Designing a Minibinder Against a DUF19 Domain-Containing Protein

A glutamate stands out in a stretch of target helix otherwise rich in phenylalanine, and a binder lying across this surface has to satisfy both the charge and the grease around it. The target is a DUF19 domain-containing protein from Araneidae, the orb-weaving spiders, and the binder is a 63-residue minibinder. All structures and all effects on binding described here come from computer prediction, not from laboratory measurement.

Target sequence: MKFLIVVILLSFGEPFAQSQVCELNPMFFCSFEIEPFLQSPPEDEDSLVHLCGLFVKYFRCMRTFATKCDKSEDYRPYKYIQDARNFVGGLCFEGSFLQQDYLRFAKCYKNAMPEIRPCQEKFDTDHDYYFSPYEVKDPETIEDICKKHRANVGCISEVIRMKCGGEAKHVFLRIVQLSKYLLVTCPKFDEVN
Starting binder sequence: MKIKLPYTYKELRERFKKDFKIVNPGASKEEEERYFKFALKVYYAFYVFGSPASLFVQSFLSP

Computed backbone of the complex, before any changes:
């Protein structure tokens, strides 16, 4: 595991043929290092800073891939660059208000995870039917996805309110908004919650 | 609105497996399966949610 992660980290500086790297899917290639650190929310400043560094590397990897391998406009990370800057600037900038607010509740968020995990099971947001063989998702299927993800966020936010307080809930919801989670597919999320 | 997913599940799995073996040739089948589950979340982040920053929220959603 550690050796594989190091290999991934060094791939852009390694003797890979440039054309071989460009055959990889950047969504997967750039994201392999982050996976071990997304198992639970960071509980302290050191863990948050480390995860933020991984996101900076991820977005930098995506940008580098787009500039050196520009094979498809559909994969170009430039359409997500502003969202990445807003997220990094909001949560990952040292001493930012949102970072300070997150750190006030970080241990409580981590301690709440046993009660948060059932929310995902209850609303089945992991799922396999969204990957049916259909190439196009119709509005009814999209609305079902939205309802389930919105309900899961609601479930999580209520656990956070009960365990960590209303201020911790508001901070969580600001992070959800900053990350653009559900905003593209489910625009009504901000109006309801 | 309609969302067009560019790959079927089978196509996504085949493409992921090829890329994963290139990057992690010594990985076990169990490691490959764990990373494929993560690849599904990344694929969702790009094509359903439209924001790779949403992966941070998934630390609350999908441990």
């Amino acid at each position: 595991m550690k050796f594989l992660i190091v290999v991934i980290l060094l791939s852009f500086g390694e003797p890979f043929a440039q054309s071989q790297v460009c055959e990889l899917n950047p969504m997967f290639f750039c994201s392999f290092e982050i996976e071990p650190f997304l198992q639970s929310p960071p509980e302290d400043e050191d863990s948050l800073v480390h995860l933020c560094g991984l996101f900076v590397k991820y977005f930098r990897c995506m940008r580098t891939f787009a500039t050196k391998c520009d094979k498809s406009e559909d994969y170009r990370p430039y359409k997500y660059i502003q969202d990445a800057r807003n997220f990094v600037g909001g949560l990952c900038f040292e001493g930012s208000f949102l970072q300070q607010d997150y750190l006030r509740f970080a241990k409580c968020y981590k301690n709440a995870m046993p009660e948060i995990r059932p929310c995902q099971e209850k609303f089945d947001t992991d799922h396999d039917y969204y990957f049916s063989p259909y190439e196009v998702k119709d509005p009814e299927t999209i609305e079902d996805i939205c309802k389930k993800h919105r309900a899961n966020v609601g479930c999580i936010s209520e656990v956070i309110r009960m365990k960590c307080g209303g201020e911790a809930k508001h901070v969580f919801l600001r992070i959800v908004q900053l990350s653009k989670y559900l905003l593209v597919t489910c625009p009504k999320f901000d109006e309801v919650n | 609105m309609k969302i067009k997913l560019p790959y079927t599940y089978k196509e996504l799995r085949e493409r992921f497996k090829k890329d994963f073996k290139i990057v992690n040739p010594g990985a076990s089948k169990e490691e490959e399966e764990r990373y494929f589950k993560f690849a599904l979340k990344v694929y969702y982040a790009f094509y359903v949610f439209g924001s790779p920053a949403s992966l941070f929220v998934q630390s609350f959603l999908s441990p």

The glutamate is the target's E35, and in the starting model the binder's R34 forms a salt bridge with it. Binder helix 1 lays L12, F16, F20 and V23 along the target's F28, F29 and F32. Helix 2 adds F38 beside S31, E35 and L38, and F49 beside H149 and Y181. Helix 3 buries F56 among F55, F87 and L91, with L55 on F55 and Y58, and F60 on P41, Y109 and F172. Each trial below was compared with the best design up to that point, called the template.

Trial 1 combined R34K in helix 2 with F60Y in helix 3. The pair is predicted to be highly damaging, and the template was kept. R34 had paired with the target's E35, and F60 had packed on P41, Y109 and F172. The new complex was not modelled with confidence, so its contacts cannot be read. Lysine keeps the positive charge and tyrosine keeps the ring, so simple chemistry does not explain so large a loss, and neither substitution can be singled out.

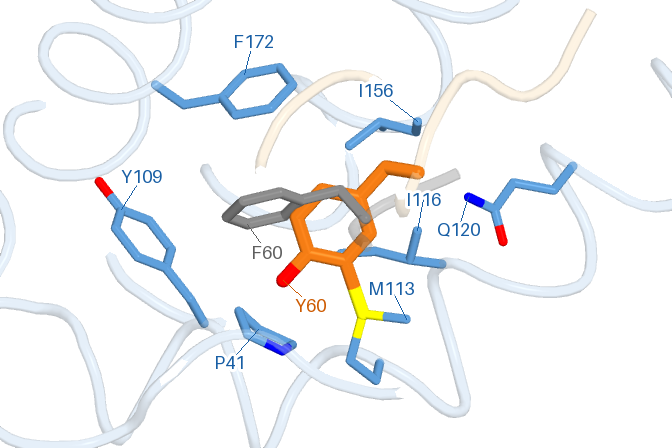
Close-up of the binder substitution F60Y, old side chain gray and new one orange, with target residues including P41, Y109 and F172 in blue. Throughout, dashed lines are the polar contacts of just the one model drawn; the text follows the consensus of the predictions, so the two can differ.

Trial 2 made E31R/F38Y, both in helix 2. The pair is predicted to be tolerated, with no real change in rank, so the template stayed. E31 had made only slight contact with the target's M1, and R31 held no lasting contact. Y38 stayed packed on S31, E35 and L38 and added a hydrogen bond to the backbone of S31. Keeping an aromatic ring at 38 probably preserved most of what F38 supplied.

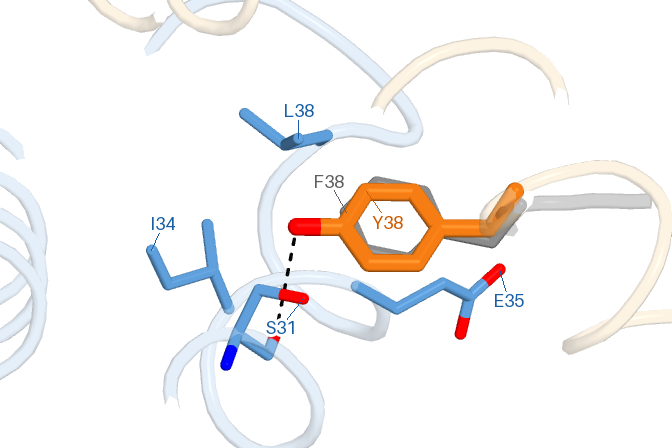
Close-up of the binder substitution F38Y beside the target's S31, I34, E35 and L38.

Trial 3 tested F49Y alone, near the end of helix 2. It ranks about level with the template, which was not replaced. F49 had packed on the target's H149, Y181 and L182; Y49 kept the first two and lost L182. The added hydroxyl seems to be accommodated here, perhaps because the ring still lies against H149 and Y181.

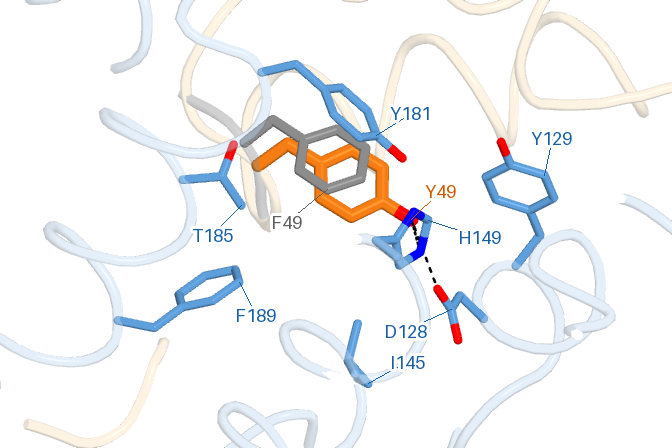
Close-up of the binder substitution F49Y, with the target's Y129, H149, Y181 and T185 among the residues drawn.

Trial 4 joined D19I in helix 1 to S59R in helix 3. The double substitution is predicted to destabilize the complex severely, and it was not carried forward. D19 had packed on the target's L24 and hydrogen-bonded to the backbone of N25, while S59 had sat against L38 and S40. The model gave no dependable placement for the new side chains. Isoleucine cannot replace the aspartate's hydrogen bond, which may be part of the cost, but the trial does not separate that from the effect of a large, charged arginine at 59.

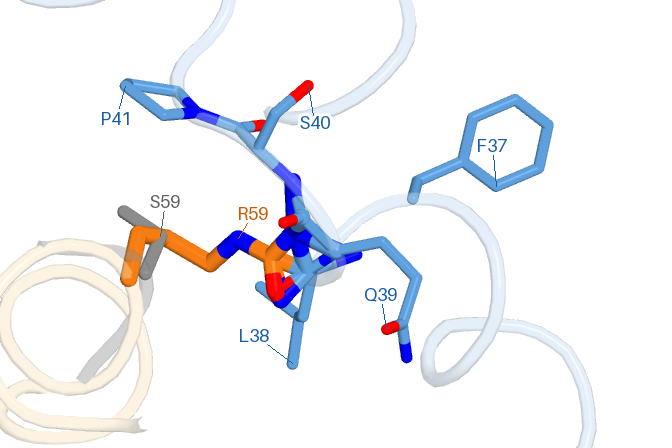
Close-up of the binder substitution S59R near the target's L38, Q39, S40 and P41.

Trial 5 paired K2H, in the loop at the binder's start, with F49Y. Its predicted binding is essentially unchanged, and the template stood. K2 had packed on the target's V136, and H2 kept no stable contact. Y49 this time packed on Y129 and Y181 and hydrogen-bonded to Y129, losing H149 and L182. The tyrosine hydroxyl may offset some lost packing, though the paired substitution prevents a firm reading.

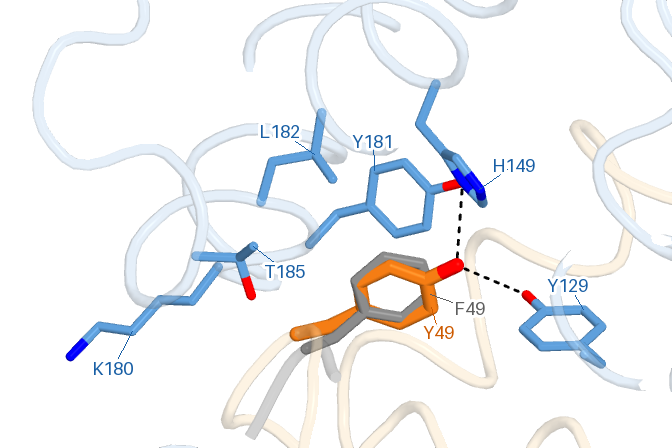
Close-up of the binder substitution F49Y with the target's Y129, H149, Y181, L182 and T185 among the residues drawn.

Trial 6 made L55M in helix 3. This single substitution ranks worse, so the template was retained. Both L55 and M55 packed on the target's F55 and Y58. Elsewhere, F49 lost H149 and L61 lost I156, but L61 had lost that same contact in trials that held level. The listed contacts therefore do not account for the drop.

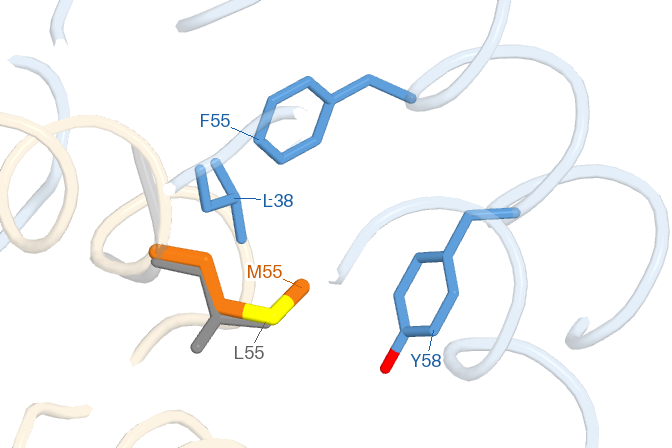
Close-up of the binder substitution L55M against the target's L38, F55 and Y58.

Trial 7 introduced Y44R in helix 2 and G50R in the loop after it. Together they are predicted to stabilize the complex, and the pair became the new template. Y44 had packed on the target's F131; R44 instead formed a salt bridge with D126. G50 had made only glancing contacts, whereas R50 packed on Y80 and V184 and hydrogen-bonded to Y80, despite lying near the like-charged R76. The opposite charges of R44 and D126 offer a plausible reason for the gain, but the two substitutions were never tested apart.

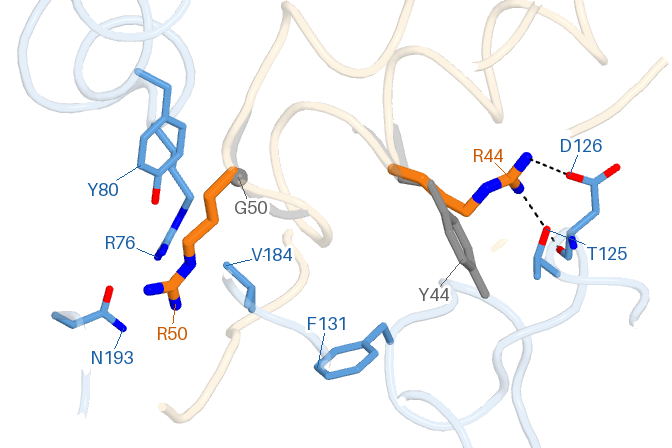
Close-up of the binder substitutions Y44R and G50R, with the target's R76, Y80, D126, F131 and V184 among the residues drawn.

Trial 8 changed that new arginine with R50F and added S62Y in the loop near the binder's end. The combination is predicted to be strongly damaging and was set aside. R50 had bonded to the target's Y80, while S62 had only brushed Q120. No reliable model emerged for the changed complex. Phenylalanine's side chain cannot make the arginine's hydrogen bond, which may have contributed, but S62Y could equally be responsible.

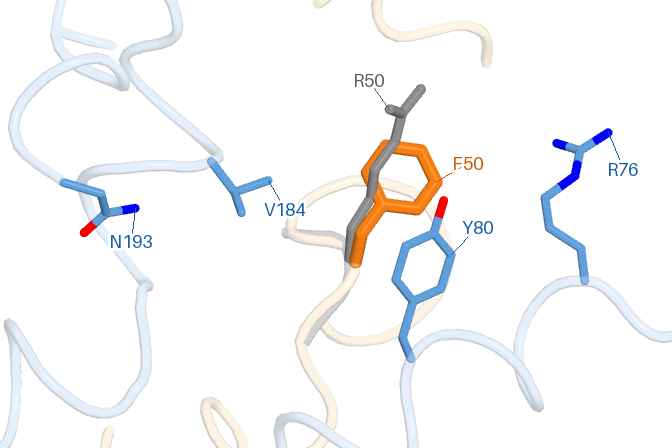
Close-up of the binder substitution R50F near the target's R76, Y80, V184 and N193.

Trial 9 returned to helix 3 with L55D. It is predicted to bind far more weakly, and the template was untouched. L55 had packed on the target's F55, but the position of D55 could not be modelled with confidence. A small, negatively charged side chain is likely to be a poor substitute for leucine beside an aromatic residue.

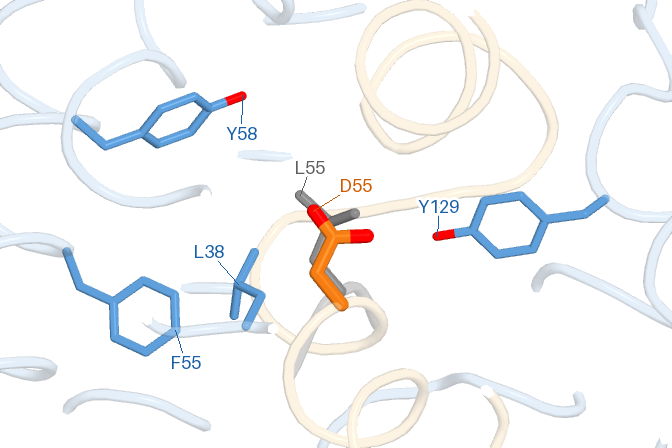
Close-up of the binder substitution L55D with the target's L38, F55, Y58 and Y129.

Trial 10 combined F16T in helix 1 with F38L in helix 2. The pair ranks far worse and was not adopted. F16 had packed on the target's F28 and F32, whereas T16 only grazed F28. L38 kept S31 and E35 and gained F32, but lost I34 and L38. Both substitutions removed an aromatic ring from a phenylalanine-rich area, a likely source of the loss, although their shares cannot be divided.

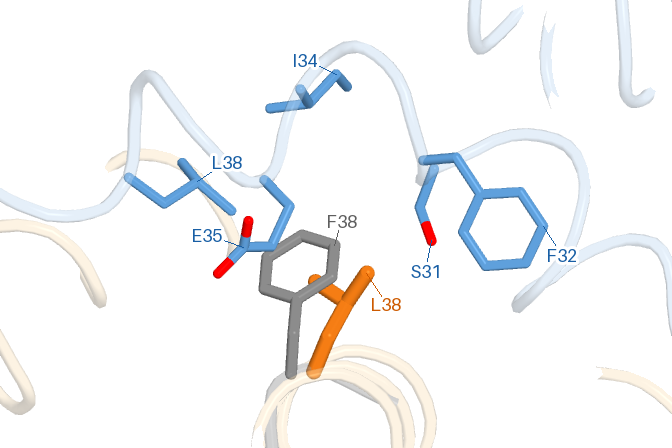
Close-up of the binder substitution F38L beside the target's S31, F32, I34, E35 and L38.

Trial 11 placed a much larger side chain in the first loop with I3W. The outcome was neutral in the prediction, and the template remained in place. I3 had no stable target contact in this template, and W3 only skimmed the target's V136 and K137. Added size probably brings little where it finds so little surface to cover.

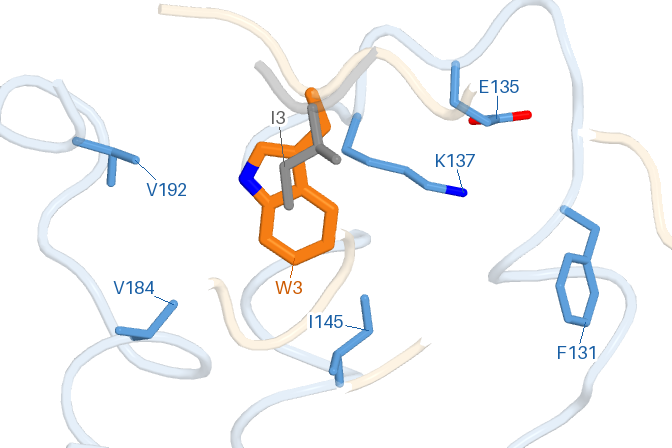
Close-up of the binder substitution I3W, with the target's F131, K137, I145 and V184 among the residues drawn.

Trial 12 tried D19E in helix 1 with F60Y in helix 3. The double substitution is predicted to be tolerated, about equal to the template, and was not carried on. E19 kept the hydrogen bond to the backbone of the target's N25. Y60 retained P41, Y109 and F172 and added a hydrogen bond to Y102. Preserving the charge at 19 and the ring at 60 may explain the even result. It also shows that F60Y is not damaging in every setting, although the template had changed since its first appearance.

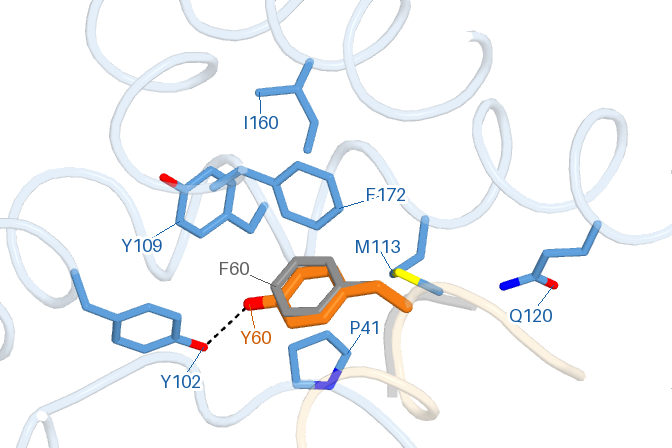
Close-up of the binder substitution F60Y, with the target's P41, Y102, Y109, Q120 and F172 among the residues drawn.

Trial 13 made S59V in helix 3. It is predicted to be advantageous, and V59 entered the template. Both S59 and V59 packed on the target's L38, S40 and P41, while binder V42 gained a contact with S31. The contact partners at 59 did not change, but valine's nonpolar surface probably suits L38 and P41 better than serine's hydroxyl.

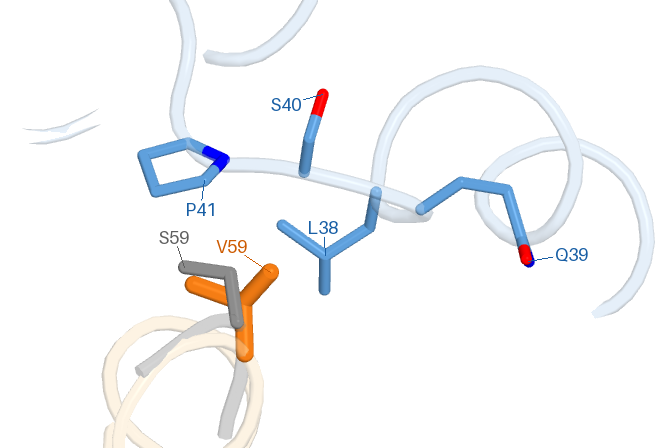
Close-up of the binder substitution S59V against the target's L38, Q39, S40 and P41.

Trial 14 changed neighboring residues at the end of helix 1 and in the next loop with V23I/N24L. The pair is predicted to bind more tightly and was carried forward. V23 had packed on the target's V6, F29 and F32; I23 gave up V6 and gained F28. N24 had touched F3, while L24 packed on F32. Larger or less polar side chains likely fit this phenylalanine cluster better, but the gain belongs to the pair.

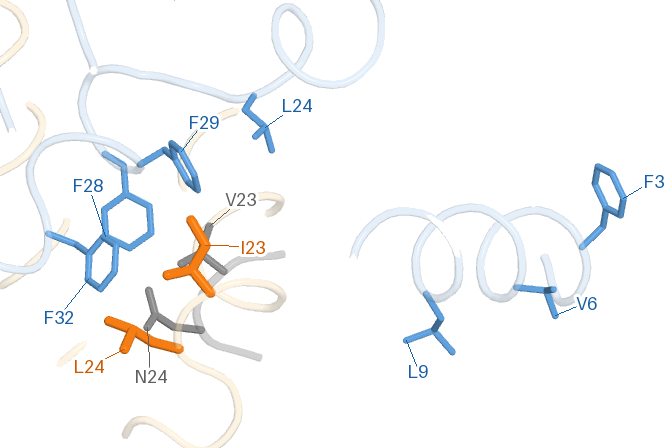
Close-up of the binder substitutions V23I and N24L, with the target's F3, V6, F28, F29 and F32 among the residues drawn.

Trial 15 made F20L/I23N in helix 1. The combination is expected to hurt binding, and the template was preserved. L20 still packed on the target's F28, as F20 had. I23 had covered F28, F29 and F32, but N23 kept only F28. Asparagine's polar side chain is probably less suited to these rings, though F20L may also have contributed.

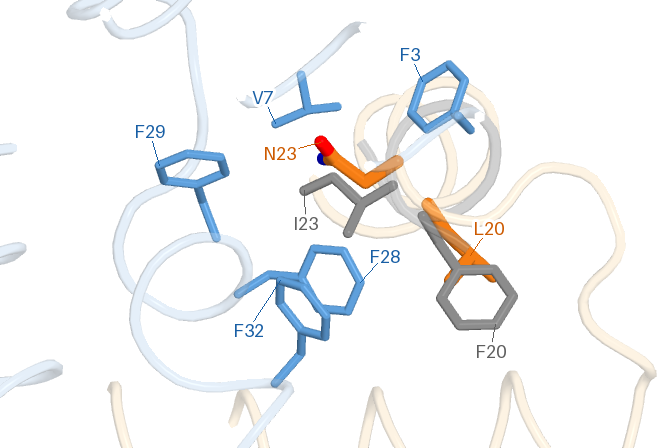
Close-up of the binder substitutions F20L and I23N beside the target's F3, V7, F28, F29 and F32.

Trial 16 tested L40K in helix 2. It ranks about the same as the template, which did not change. L40 had packed on the target's Y130, and K40 packed on F131 instead. One aromatic contact thus replaced another, which may be why the change in polarity had little predicted effect.

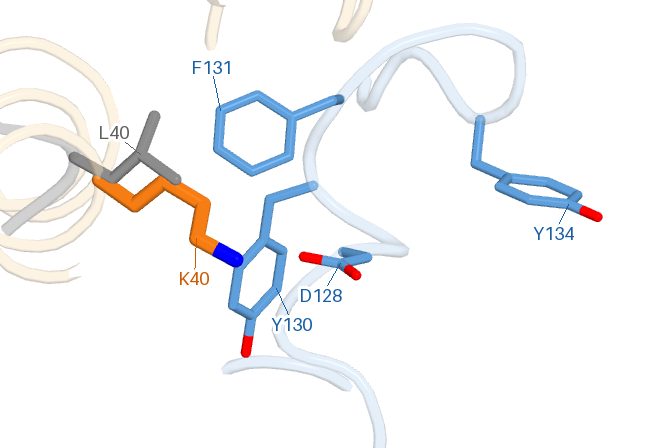
Close-up of the binder substitution L40K near the target's D128, Y130, F131 and Y134.

Trial 17 joined L12M in helix 1 to F49Y in helix 2. Predicted stability was nearly unchanged, so the template carried on. L12 had barely met the target's M27, and M12 held no lasting contact. Y49 kept H149 and Y181 but lost T185. The retained ring at 49 again fits a tolerated change, even though binder Y7 and Y47 lost hydrogen bonds to D74.

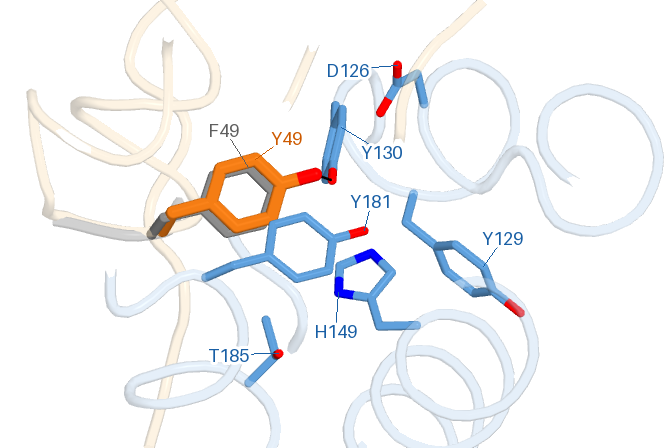
Close-up of the binder substitution F49Y, with the target's Y129, H149, Y181 and T185 among the residues drawn.

Trial 18 combined F49G in helix 2 with A53F in helix 3. The pair is predicted to be severely damaging and was rejected. F49 had packed on the target's H149, Y181 and T185, while G49 scarcely met V184. F53 kept F87, lost A84, and gained L91, I175, L178 and S179. Glycine has no side chain to replace the lost ring, a probable cost that the extra contacts at 53 did not offset, but neither substitution was isolated.

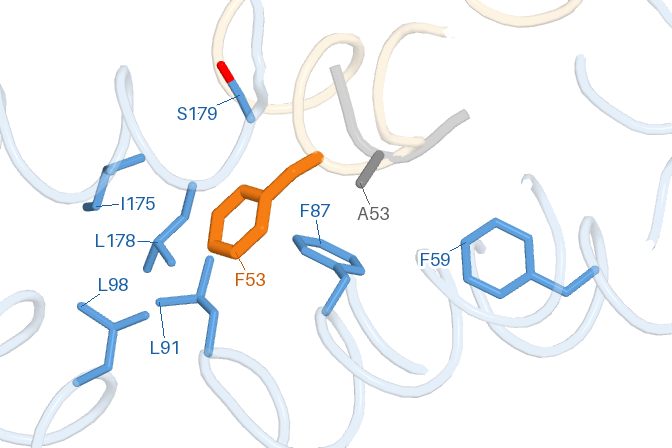
Close-up of the binder substitution A53F among the target's F59, F87, L91, I175, L178 and S179.

The overall best design was therefore the template set in trial 14, carrying V23I, N24L, Y44R, G50R and S59V. It is predicted to bind far better than the starting design, and its interface was modelled with confidence.

Final binder sequence: MKIKLPYTYKELRERFKKDFKIILPGASKEEEERYFKFALKVYRAFYVFRSPASLFVQVFLSP

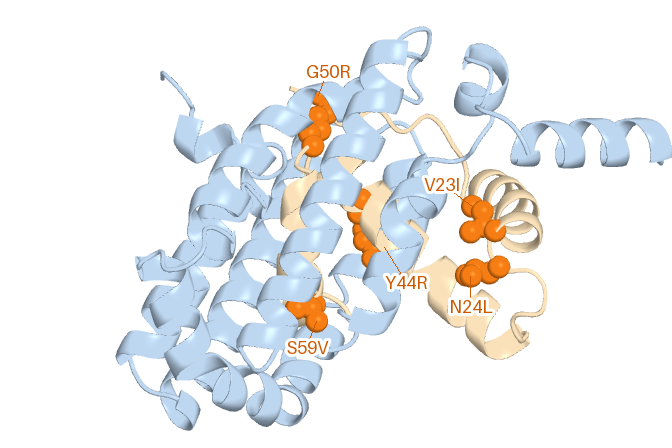
The whole final complex, with the target pale blue, the binder pale orange, and the side chains that differ from the start shown as orange spheres.

Taken together, the predictions favor a binder that covers the target's greasy surfaces and places polar groups where they have partners. Along F28, F29 and F32, they favor isoleucine at 23 and leucine at 24 as a pair, with aromatic residues at 16 and 20; losses there came only in paired trials. At 38, an aromatic ring looks preferable, since tyrosine was tolerated and leucine appeared only in a damaging pair. Position 55 gives the clearest warning: leucine outranked methionine, and aspartate fared far worse. At 59, valine beside L38 and P41 improved the prediction on its own, while arginine appeared only in a failed pair.

Position 49 favors a ring, with phenylalanine and tyrosine about equal and glycine best avoided, subject to the doubt left by A53F. Position 60 accepts phenylalanine, while tyrosine gave mixed results in different pairs. Among charged sites, an acid at 19 can reach the backbone of N25, and arginines at 44 and 50 can meet D126 and Y80. Arginine at 34 pairs with E35, but its replacement by lysine was never tested alone. Positions 3 and 40 appear more permissive. The main things to avoid are polar or shrunken side chains against the aromatic clusters, and the assumption that more contacts must mean stronger predicted binding.